Researcher: The surface our starting nanobody covers is a largely hydrophobic helical patch, with charged residues at its rim, on a Rid family hydrolase.

The target sequence is: MSIGKCLSHIVVNKGTAYLTGQAPVDRDQGICGRARQVLALIGELLRSADTCEANINFAQLWLKHVVRDFLAMNSVWEEWISHESLPARATVEANLAADSILVDIALQAAID

The starting nanobody is: QVQLQESGGGLVQAGGSLRLSCAASGSLSSDTVVGWYRQAPGKQRELVAVILSTRIYYADSVKGRFTISRDNAKNTVYLQMDSLRPEDTAVYYCNAARPTYSTIGYWGQGTQVTVSS

Here is the predicted structure of the unmutated complex.
Amino acid sequence: MSIGKCLSHIVVNKGTAYLTGQAPVDRDQGICGRARQVLALIGELLRSADTCEANINFAQLWLKHVVRDFLAMNSVWEEWISHESLPARATVEANLAADSILVDIALQAAID
Amino acid sequence: QVQLQESGGGLVQAGGSLRLSCAASGSLSSDTVVGWYRQAPGKQRELVAVILSTRIYYADSVKGRFTISRDNAKNTVYLQMDSLRPEDTAVYYCNAARPTYSTIGYWGQGTQVTVSS
């Protein structure tokens, strides 16, 4: 797990992994490329906690431009997520921490 | 459960117009995002236009030429395409999903638009 000065990238407590919000590193891509980046980062964090996409309990998605970007982001999510065990999910429009961020995802997953 | 059916495609000369329809088999809630996408042979699918209630977005390549609109009484979303160009040639798809309460979006089967020079 990575430790910063004010947060951890992942916290494990009582069999649950809590992941910090993930935003794309390469912000010169469109929404699909950004979403794939974020989901790849999430996948790496999940594996570092000995869990996987199928164990996600809840995901919070923030989009800067929900009208423009939701359908494309949702298609990328649909291809990535386990269909055997779909998580709860909320998607909202928000001004994100930096003007260059179009998507941010935080989630929690069970550890088996 | 809701299915989408695209119609209105065809062959048209450059400068012409077409209107595409995306008809839903059931009622679409006001919080349903409905969008038009297109895919030309050998290219990735790209966004054309999206509507959510009264909020609208257009891709730069079609802005000023295409108009998306929604008729709630008919459960139909239209794409009016004017000043068509050969580079608008593609299969056009509609897609609908809700940001909340829905996990999987709905795609139509597509309608071919061919713009000859």

Modeller: Every structure and effect here is a prediction, and none comes from a binding measurement. Numbering runs sequentially along each chain, without an antibody scheme. The binder's Val33, Tyr37, Asn95, Ala97 and Pro99 gather around target Phe70 and Leu71. In CDR2, Val50, Leu52 and Arg55 surround target Val67, and Arg55 also forms a salt bridge with target Glu93.

Researcher: The first step changes binder Val50 to Gln and Tyr57 to Gln. The old residues rest against target Val67 and Arg68, respectively. What happens?

Modeller: Predicted affinity falls sharply, and the nanobody cannot be placed reliably. A polar amide may suit target Val67 poorly, but either mutation could be responsible.

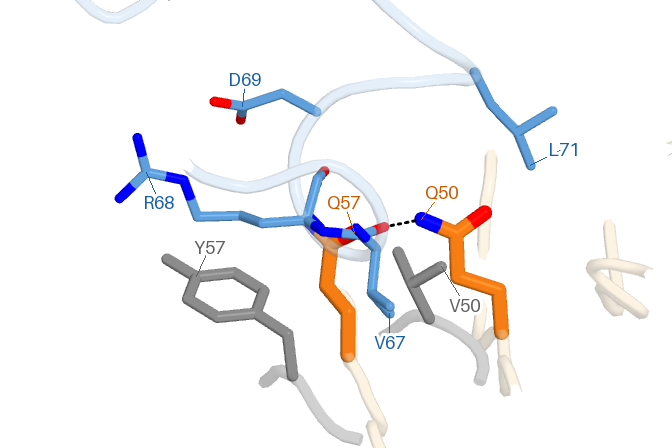
Val50 to Gln and Tyr57 to Gln, with old side chains gray, new ones orange, and target Val67, Arg68, Asp69 and Leu71 blue. These views use one predicted model apiece and draw its polar contacts as dashes; a bond that most other predictions lack is treated as absent in the text.

Researcher: Back on the starting design, what about Tyr57 to Leu with Ala96 to Leu? The tyrosine lies against target Arg68, while the alanine grazes target Leu71.

Modeller: There is a large fall in predicted affinity, with no dependable binding geometry. Lost contact at 57 or crowding at 96 might explain it. The starting design remains the current lead.

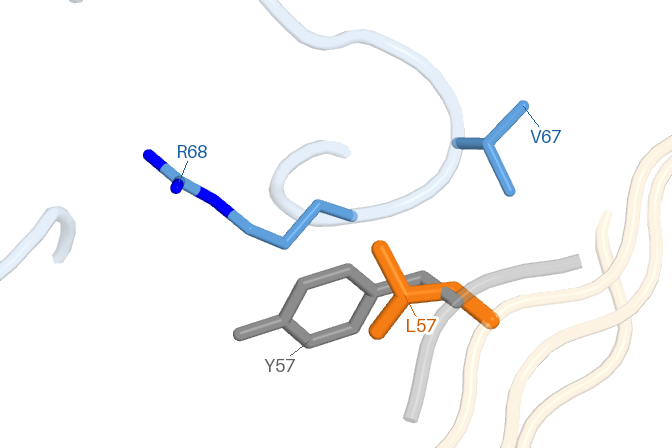
Tyr57 to Leu beside target Val67 and Arg68.

Researcher: Next come Tyr101 to Gly and Ser102 to Arg, in CDR3. Neither old residue has a consistent target contact.

Modeller: Predicted affinity rises, and both mutations enter the current lead. The new residues have no consistent partners either, so contacts don't explain the gain. Altered loop flexibility is one possibility.

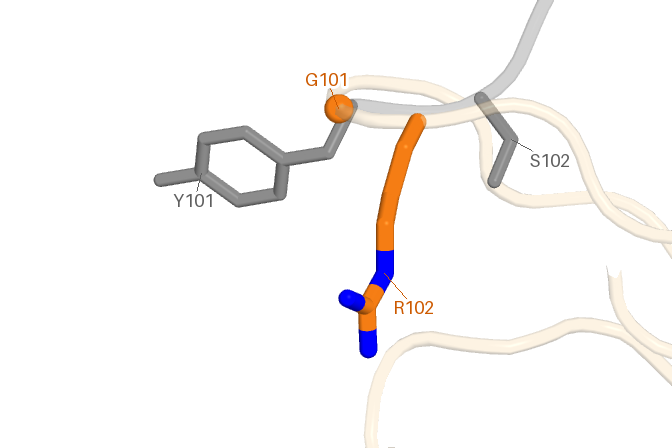
Tyr101 to Gly and Ser102 to Arg, with no target residue near enough to draw.

Researcher: What does Arg55 to Tyr do alone? The arginine leans on target Val67 and pairs with target Glu93.

Modeller: Predicted affinity falls, so the arginine stays. Tyrosine only brushes target Val67 and has no positive charge to offer the glutamate. Both losses probably contribute.

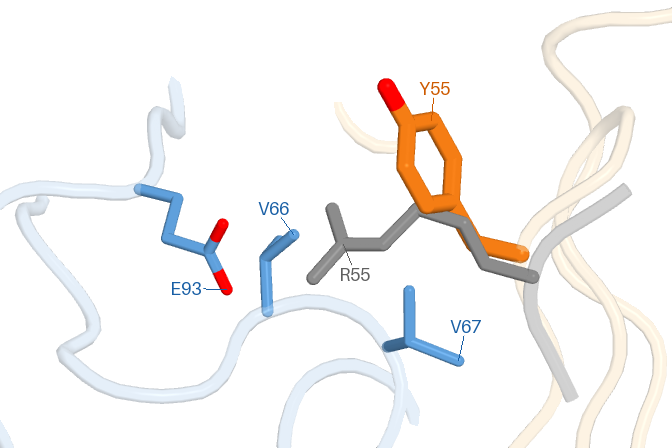
Arg55 to Tyr near target Val66, Val67 and Glu93.

Researcher: Now take Gly35 to Ala, Leu52 to Ile, Ala96 to Phe and Ala97 to Ser. Gly35 and Ala96 skim target Leu71, Leu52 meets target Val67, and Ala97 meets target Phe70.

Modeller: Together they bring a steep fall in predicted affinity, and the modelled placement is uncertain. Extra bulk near the helix, or a hydroxyl beside an aromatic ring, could be unfavorable, but this step cannot separate those ideas.

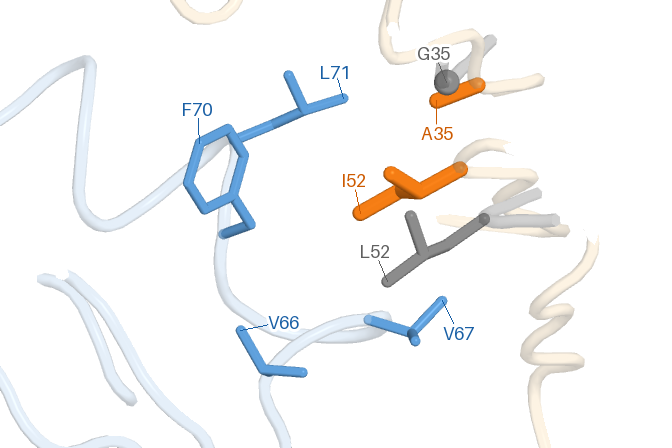
Leu52 to Ile and Gly35 to Ala, with target Val66, Val67, Phe70 and Leu71.

Researcher: Another step combines Val33 to Asp, Ile56 to Trp, Tyr57 to Phe and Asn95 to Asp. Val33 sits against target Phe70 and Leu71, and Tyr57 against target Arg68. Ile56 and Asn95 lightly touch target Val67 and Leu71, respectively.

Modeller: Predicted affinity falls far below the current lead's, and no convincing complex emerges. Burying carboxylates against hydrophobic residues strips away their water without compensation, which makes the aspartates plausible suspects.

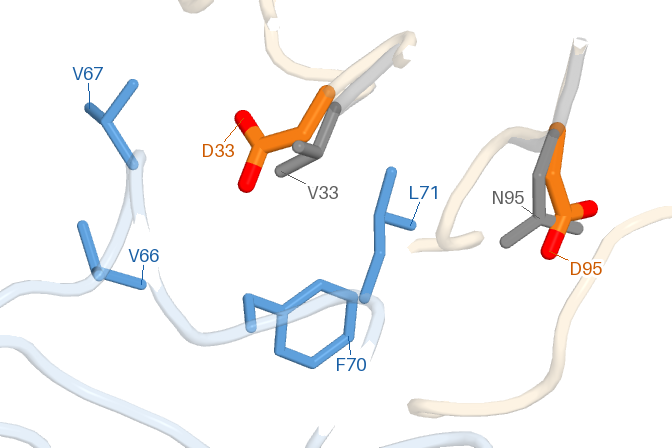
Val33 to Asp and Asn95 to Asp, overlaid on the earlier design's pose near target Val66, Val67, Phe70 and Leu71.

Researcher: What of Arg55 to Tyr with Ala96 to Asn, Arg98 to Phe and Thr100 to Ser? Arg55 bridges to target Glu93. The others make glancing contacts: Ala96 with target Leu71, Arg98 with target Phe70 and Arg89, and Thr100 with target Thr91.

Modeller: The fall in predicted affinity is large, leaving no trustworthy contacts to inspect. Arg55 to Tyr is unfavorable alone, so it probably accounts for part of this.

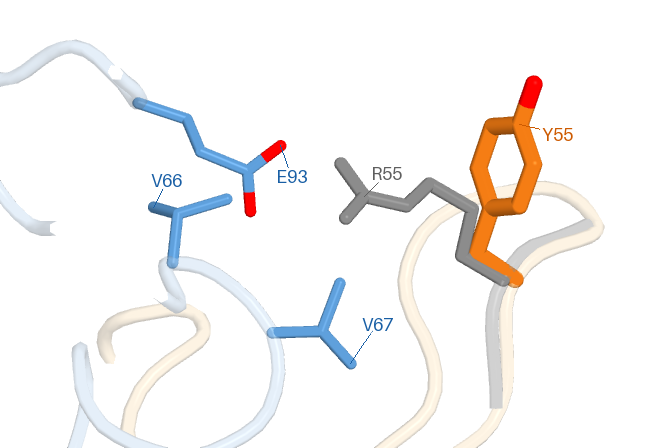
Arg55 to Tyr, superimposed on the earlier design's pose, with target Val66, Val67 and Glu93.

Researcher: And Arg55 to Asn with Ala96 to Ile? Again, the arginine engages target Val67 and Glu93, and the alanine just reaches target Leu71.

Modeller: Predicted affinity falls, and neither is kept. Asn55 maintains contact with target Val67, Ile96 still only grazes target Leu71, and binder Tyr37 gains a hydrogen bond to the backbone of target Ala72. The salt bridge disappears, as with tyrosine, suggesting that charge matters at 55.

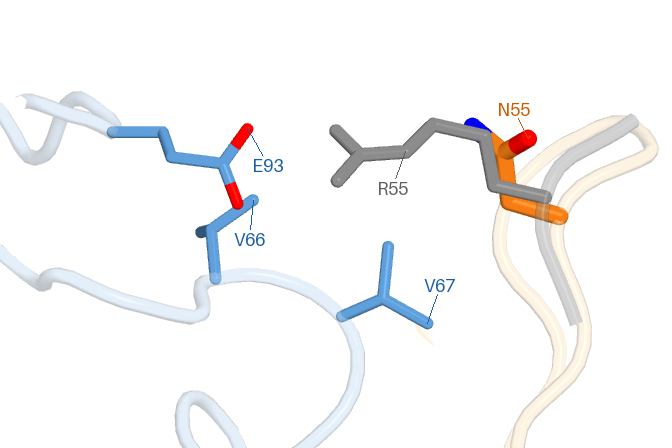
Arg55 to Asn beside target Val66, Val67 and Glu93.

Researcher: Then there is Pro99 to Leu. The proline contacts target Phe70 and Thr91, and its backbone hydrogen-bonds with that threonine.

Modeller: With this mutation predicted affinity rises, and Leu99 joins the current lead. It rests on target Phe70, although the contacts with target Thr91 are absent in this model. The contacts alone don't explain the gain. Leucine may fit the ring better, or release a backbone that proline constrains.

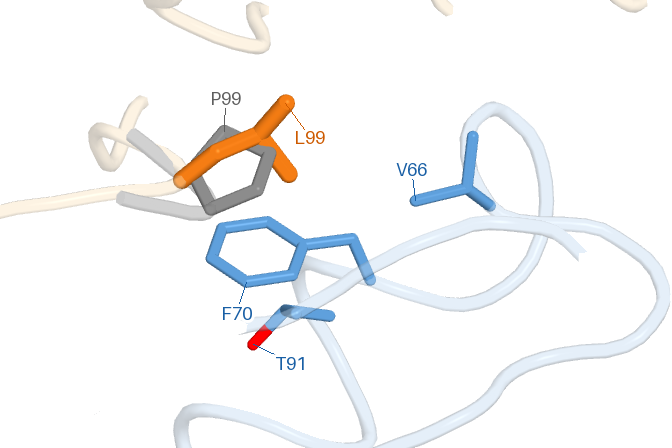
Pro99 to Leu among target Val66, Phe70 and Thr91.

Researcher: Its neighbor now has no regular partner on the target. How does Thr100 to Arg fare?

Modeller: Predicted affinity is essentially unchanged, so the current lead keeps threonine. The arginine makes only marginal contact with target Arg89, apparently too little to matter.

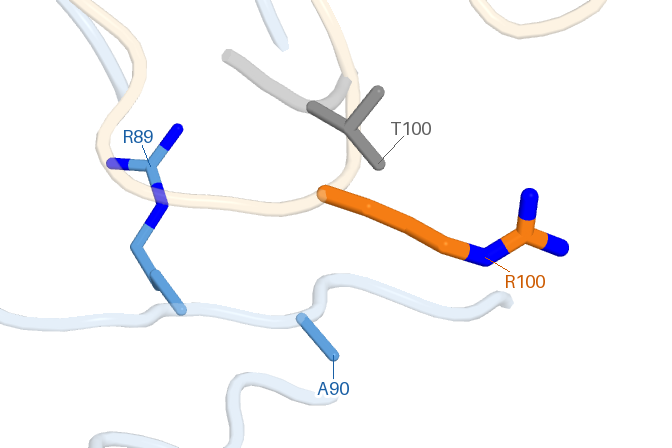
Thr100 to Arg near target Arg89 and Ala90.

Researcher: Consider Val33 to Leu, Val50 to Leu, Leu52 to Thr and Leu99 to Ile. Val33 touches target Phe70 and Leu71, Val50 and Leu52 touch target Val67, and Leu99 touches target Phe70.

Modeller: Predicted affinity falls heavily, and the binder has no well-defined position. Three of these mutations preserve hydrophobicity, so side-chain shape may matter, though the smaller, more polar Thr52 could also be the cause.

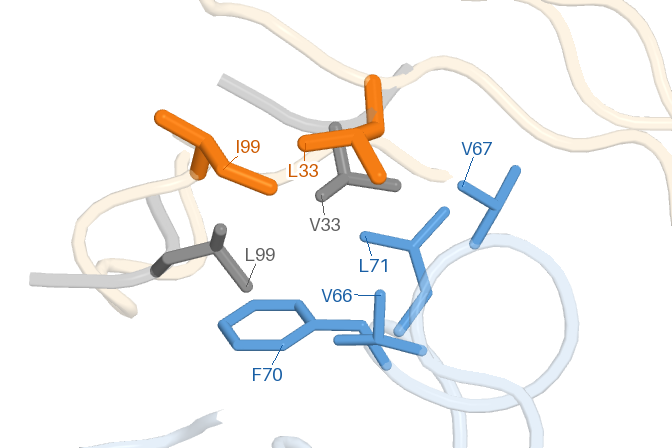
Val33 to Leu and Leu99 to Ile, with target Val66, Val67, Phe70 and Leu71.

Researcher: What about Val34 to Leu, Val50 to Ile, Arg55 to Tyr and Arg98 to Ile? Val50 and Arg55 cover target Val67, with Arg55 also bridging to target Glu93. Val34 skims target Leu71, and Arg98 skims target Phe70 and Arg89.

Modeller: A large fall in predicted affinity follows, without a reliable arrangement of the two chains. Removing the charge at 55 probably contributes, while the other effects remain unresolved.

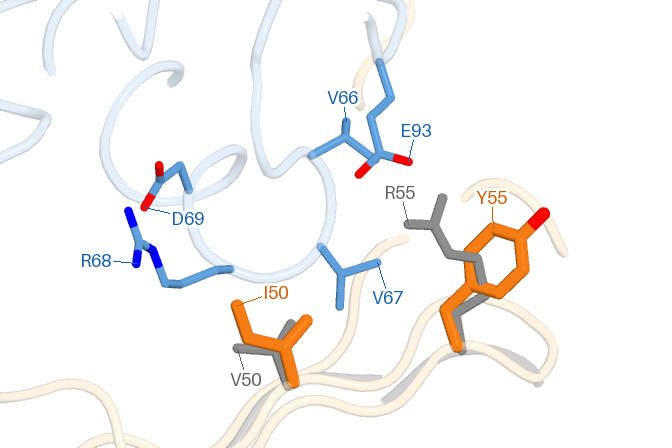
Arg55 to Tyr and Val50 to Ile, laid over the earlier design's pose near target Val67, Arg68 and Glu93.

Researcher: The next step has Gly35 to Leu, Arg55 to Leu, Tyr57 to Trp and Leu99 to Phe. In order, the old residues brush target Leu71, pair with target Glu93, lie against target Arg68 and rest on target Phe70.

Modeller: Here predicted affinity falls steeply, and the docking is too uncertain to interpret. Three side chains grow while the salt-bridging charge is removed, so crowding and lost attraction are both plausible.

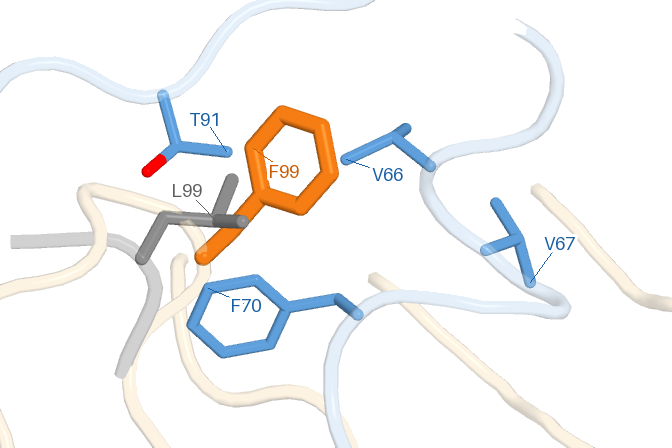
Leu99 to Phe, placed on the earlier design's pose, with target Val66, Val67, Phe70 and Thr91.

Researcher: How about Tyr57 to Arg, Asn95 to His, Ala97 to Val and Thr100 to Arg? Tyr57 contacts target Arg68, Asn95 grazes target Leu71, Ala97 meets target Phe70, and Thr100 has no settled partner.

Modeller: Predicted affinity rises, and all four pass into the current lead. Arg57 and His95 keep their predecessors' contacts. Val97 reaches both target Phe70 and Leu71, and Arg100 lies against target Ala90. Elsewhere, binder Val50 gains contact with target Leu71, and binder Ile104 with target Leu86. Fuller coverage of the helix and a broader CDR3 footprint may explain the gain. No single mutation can take the credit, and Thr100 to Arg is neutral alone.

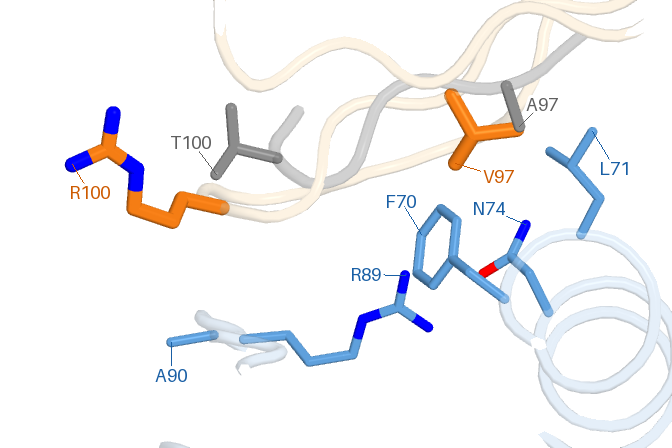
Ala97 to Val and Thr100 to Arg, with target Phe70, Leu71, Asn74, Arg89 and Ala90.

Researcher: In that design, binder Arg102 hydrogen-bonds to the backbone of target Leu86. What follows from Arg102 to Tyr?

Modeller: Predicted affinity falls a long way. Tyrosine settles against target Leu86, but the hydrogen bond is gone. Arginine's long, flexible donor probably suits this exposed backbone better than a rigid ring does.

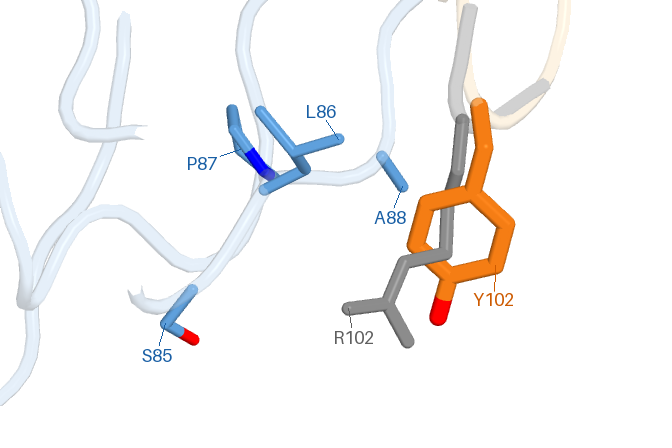
Arg102 to Tyr beside target Ser85, Leu86, Pro87 and Ala88.

Researcher: Now Leu52 to Gly, Arg100 to Thr, Gly101 to Tyr and Ile104 to Pro. Leu52, Arg100 and Ile104 contact target Val67, Ala90 and Leu86, respectively, and Gly101 shares a backbone hydrogen bond with target Arg89.

Modeller: This set produces a sharp fall in predicted affinity, with no clear binding mode. Glycine removes a packing side chain, and the other mutations could distort CDR3, but their shares are unknown.

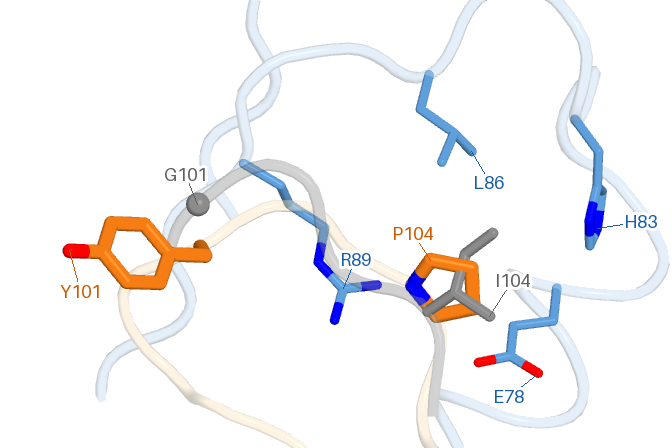
Ile104 to Pro and Gly101 to Tyr, overlaid on the earlier design's pose near target Glu78, His83, Leu86 and Arg89.

Researcher: What does Gly101 to Thr do by itself, at the residue whose backbone bonds with target Arg89?

Modeller: Predicted affinity falls greatly. Thr101 loses that bond and hardly reaches target Arg89, and the backbone bond between binder Leu99 and target Thr91 also disappears. Glycine probably permits a close approach or backbone shape that branched threonine cannot adopt.

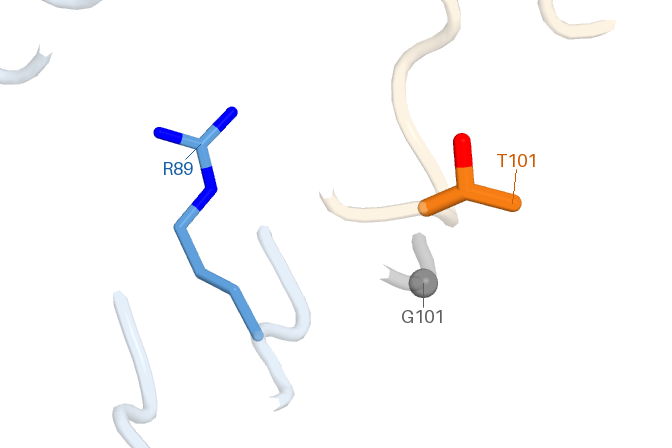
Gly101 to Thr next to target Arg89.

Researcher: And Ile104 to Gln, where the isoleucine leans on target Leu86?

Modeller: Predicted affinity holds about level, and isoleucine stays. Glutamine contacts the same leucine, suggesting that this position tolerates some polarity.

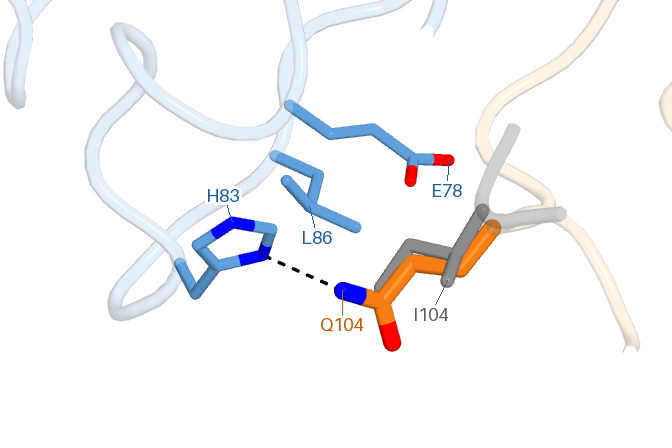
Ile104 to Gln with target Glu78, His83 and Leu86.

Researcher: What about Leu99 to Phe alone? The leucine now contacts target Phe70 and Thr91, with a backbone hydrogen bond to the latter.

Modeller: The result is a large fall in predicted affinity. Phe99 keeps both packing partners and adds target Val66, while binder His95 sits more firmly on target Leu71. However, the backbone bond is lost. The bigger ring may push CDR3 out of alignment with the target strand, costing more than the added packing returns.

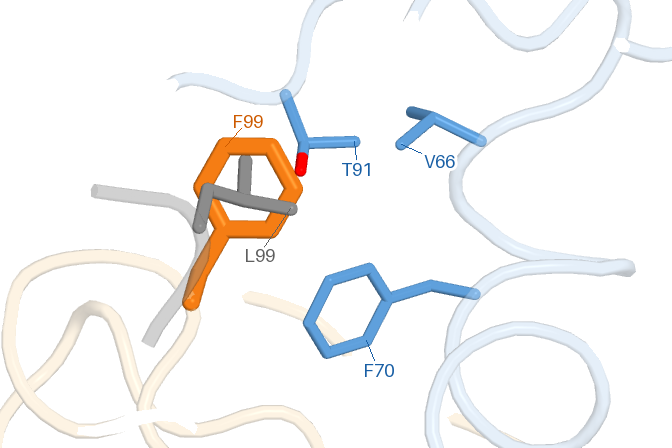
Leu99 to Phe among target Val66, Phe70 and Thr91.

Researcher: Which design comes out best overall?

Modeller: It is the one carrying Tyr57 to Arg, Asn95 to His, Ala97 to Val, Pro99 to Leu, Thr100 to Arg, Tyr101 to Gly and Ser102 to Arg. Its predicted affinity is far above the starting design's, and its interface is modelled with confidence.

Its sequence is: QVQLQESGGGLVQAGGSLRLSCAASGSLSSDTVVGWYRQAPGKQRELVAVILSTRIRYADSVKGRFTISRDNAKNTVYLQMDSLRPEDTAVYYCHAVRLRGRTIGYWGQGTQVTVSS

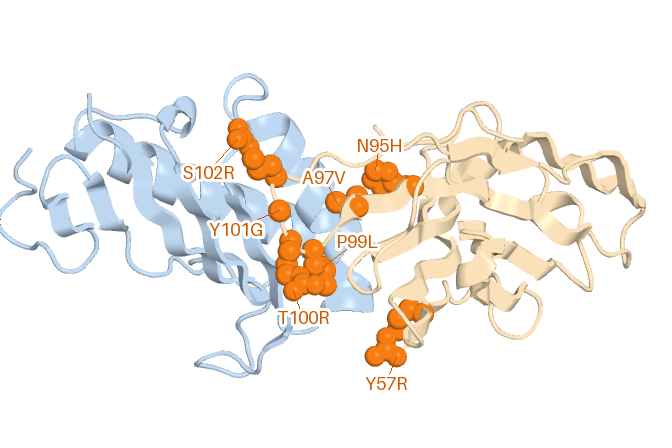
The whole final complex, with the target pale blue, the binder pale orange and side chains that differ from the start as orange spheres.

Researcher: So what does this target want from a binder?

Modeller: The predictions favor a fitted hydrophobic cover over target Val67, Phe70 and Leu71. Binder Val33, Val50, Leu52, Val97 and Leu99 supply it, helped by framework Tyr37 and Leu47. At the rim, they favor arginine at 55 opposite target Glu93.

They also favor a CDR3 that follows the target's strand and adjoining loop. Leucine at 99 and glycine at 101 make backbone bonds with target Thr91 and Arg89, and arginine at 102 reaches the backbone of target Leu86. Binder Thr103 and Gly105 add hydrogen bonds to target Arg89 and Glu78, though neither position is varied. Position 104 accepts isoleucine or glutamine.

The clearest things to avoid are losing the charge at 55, phenylalanine at 99, threonine at 101 and tyrosine at 102. Polar residues in the hydrophobic cover and extra bulk at 35 or 96 also look unfavorable, but only on evidence from combined mutations. Once CDR3 lies along the strand, the predictions favor preserving its hydrogen bonds over adding bulk.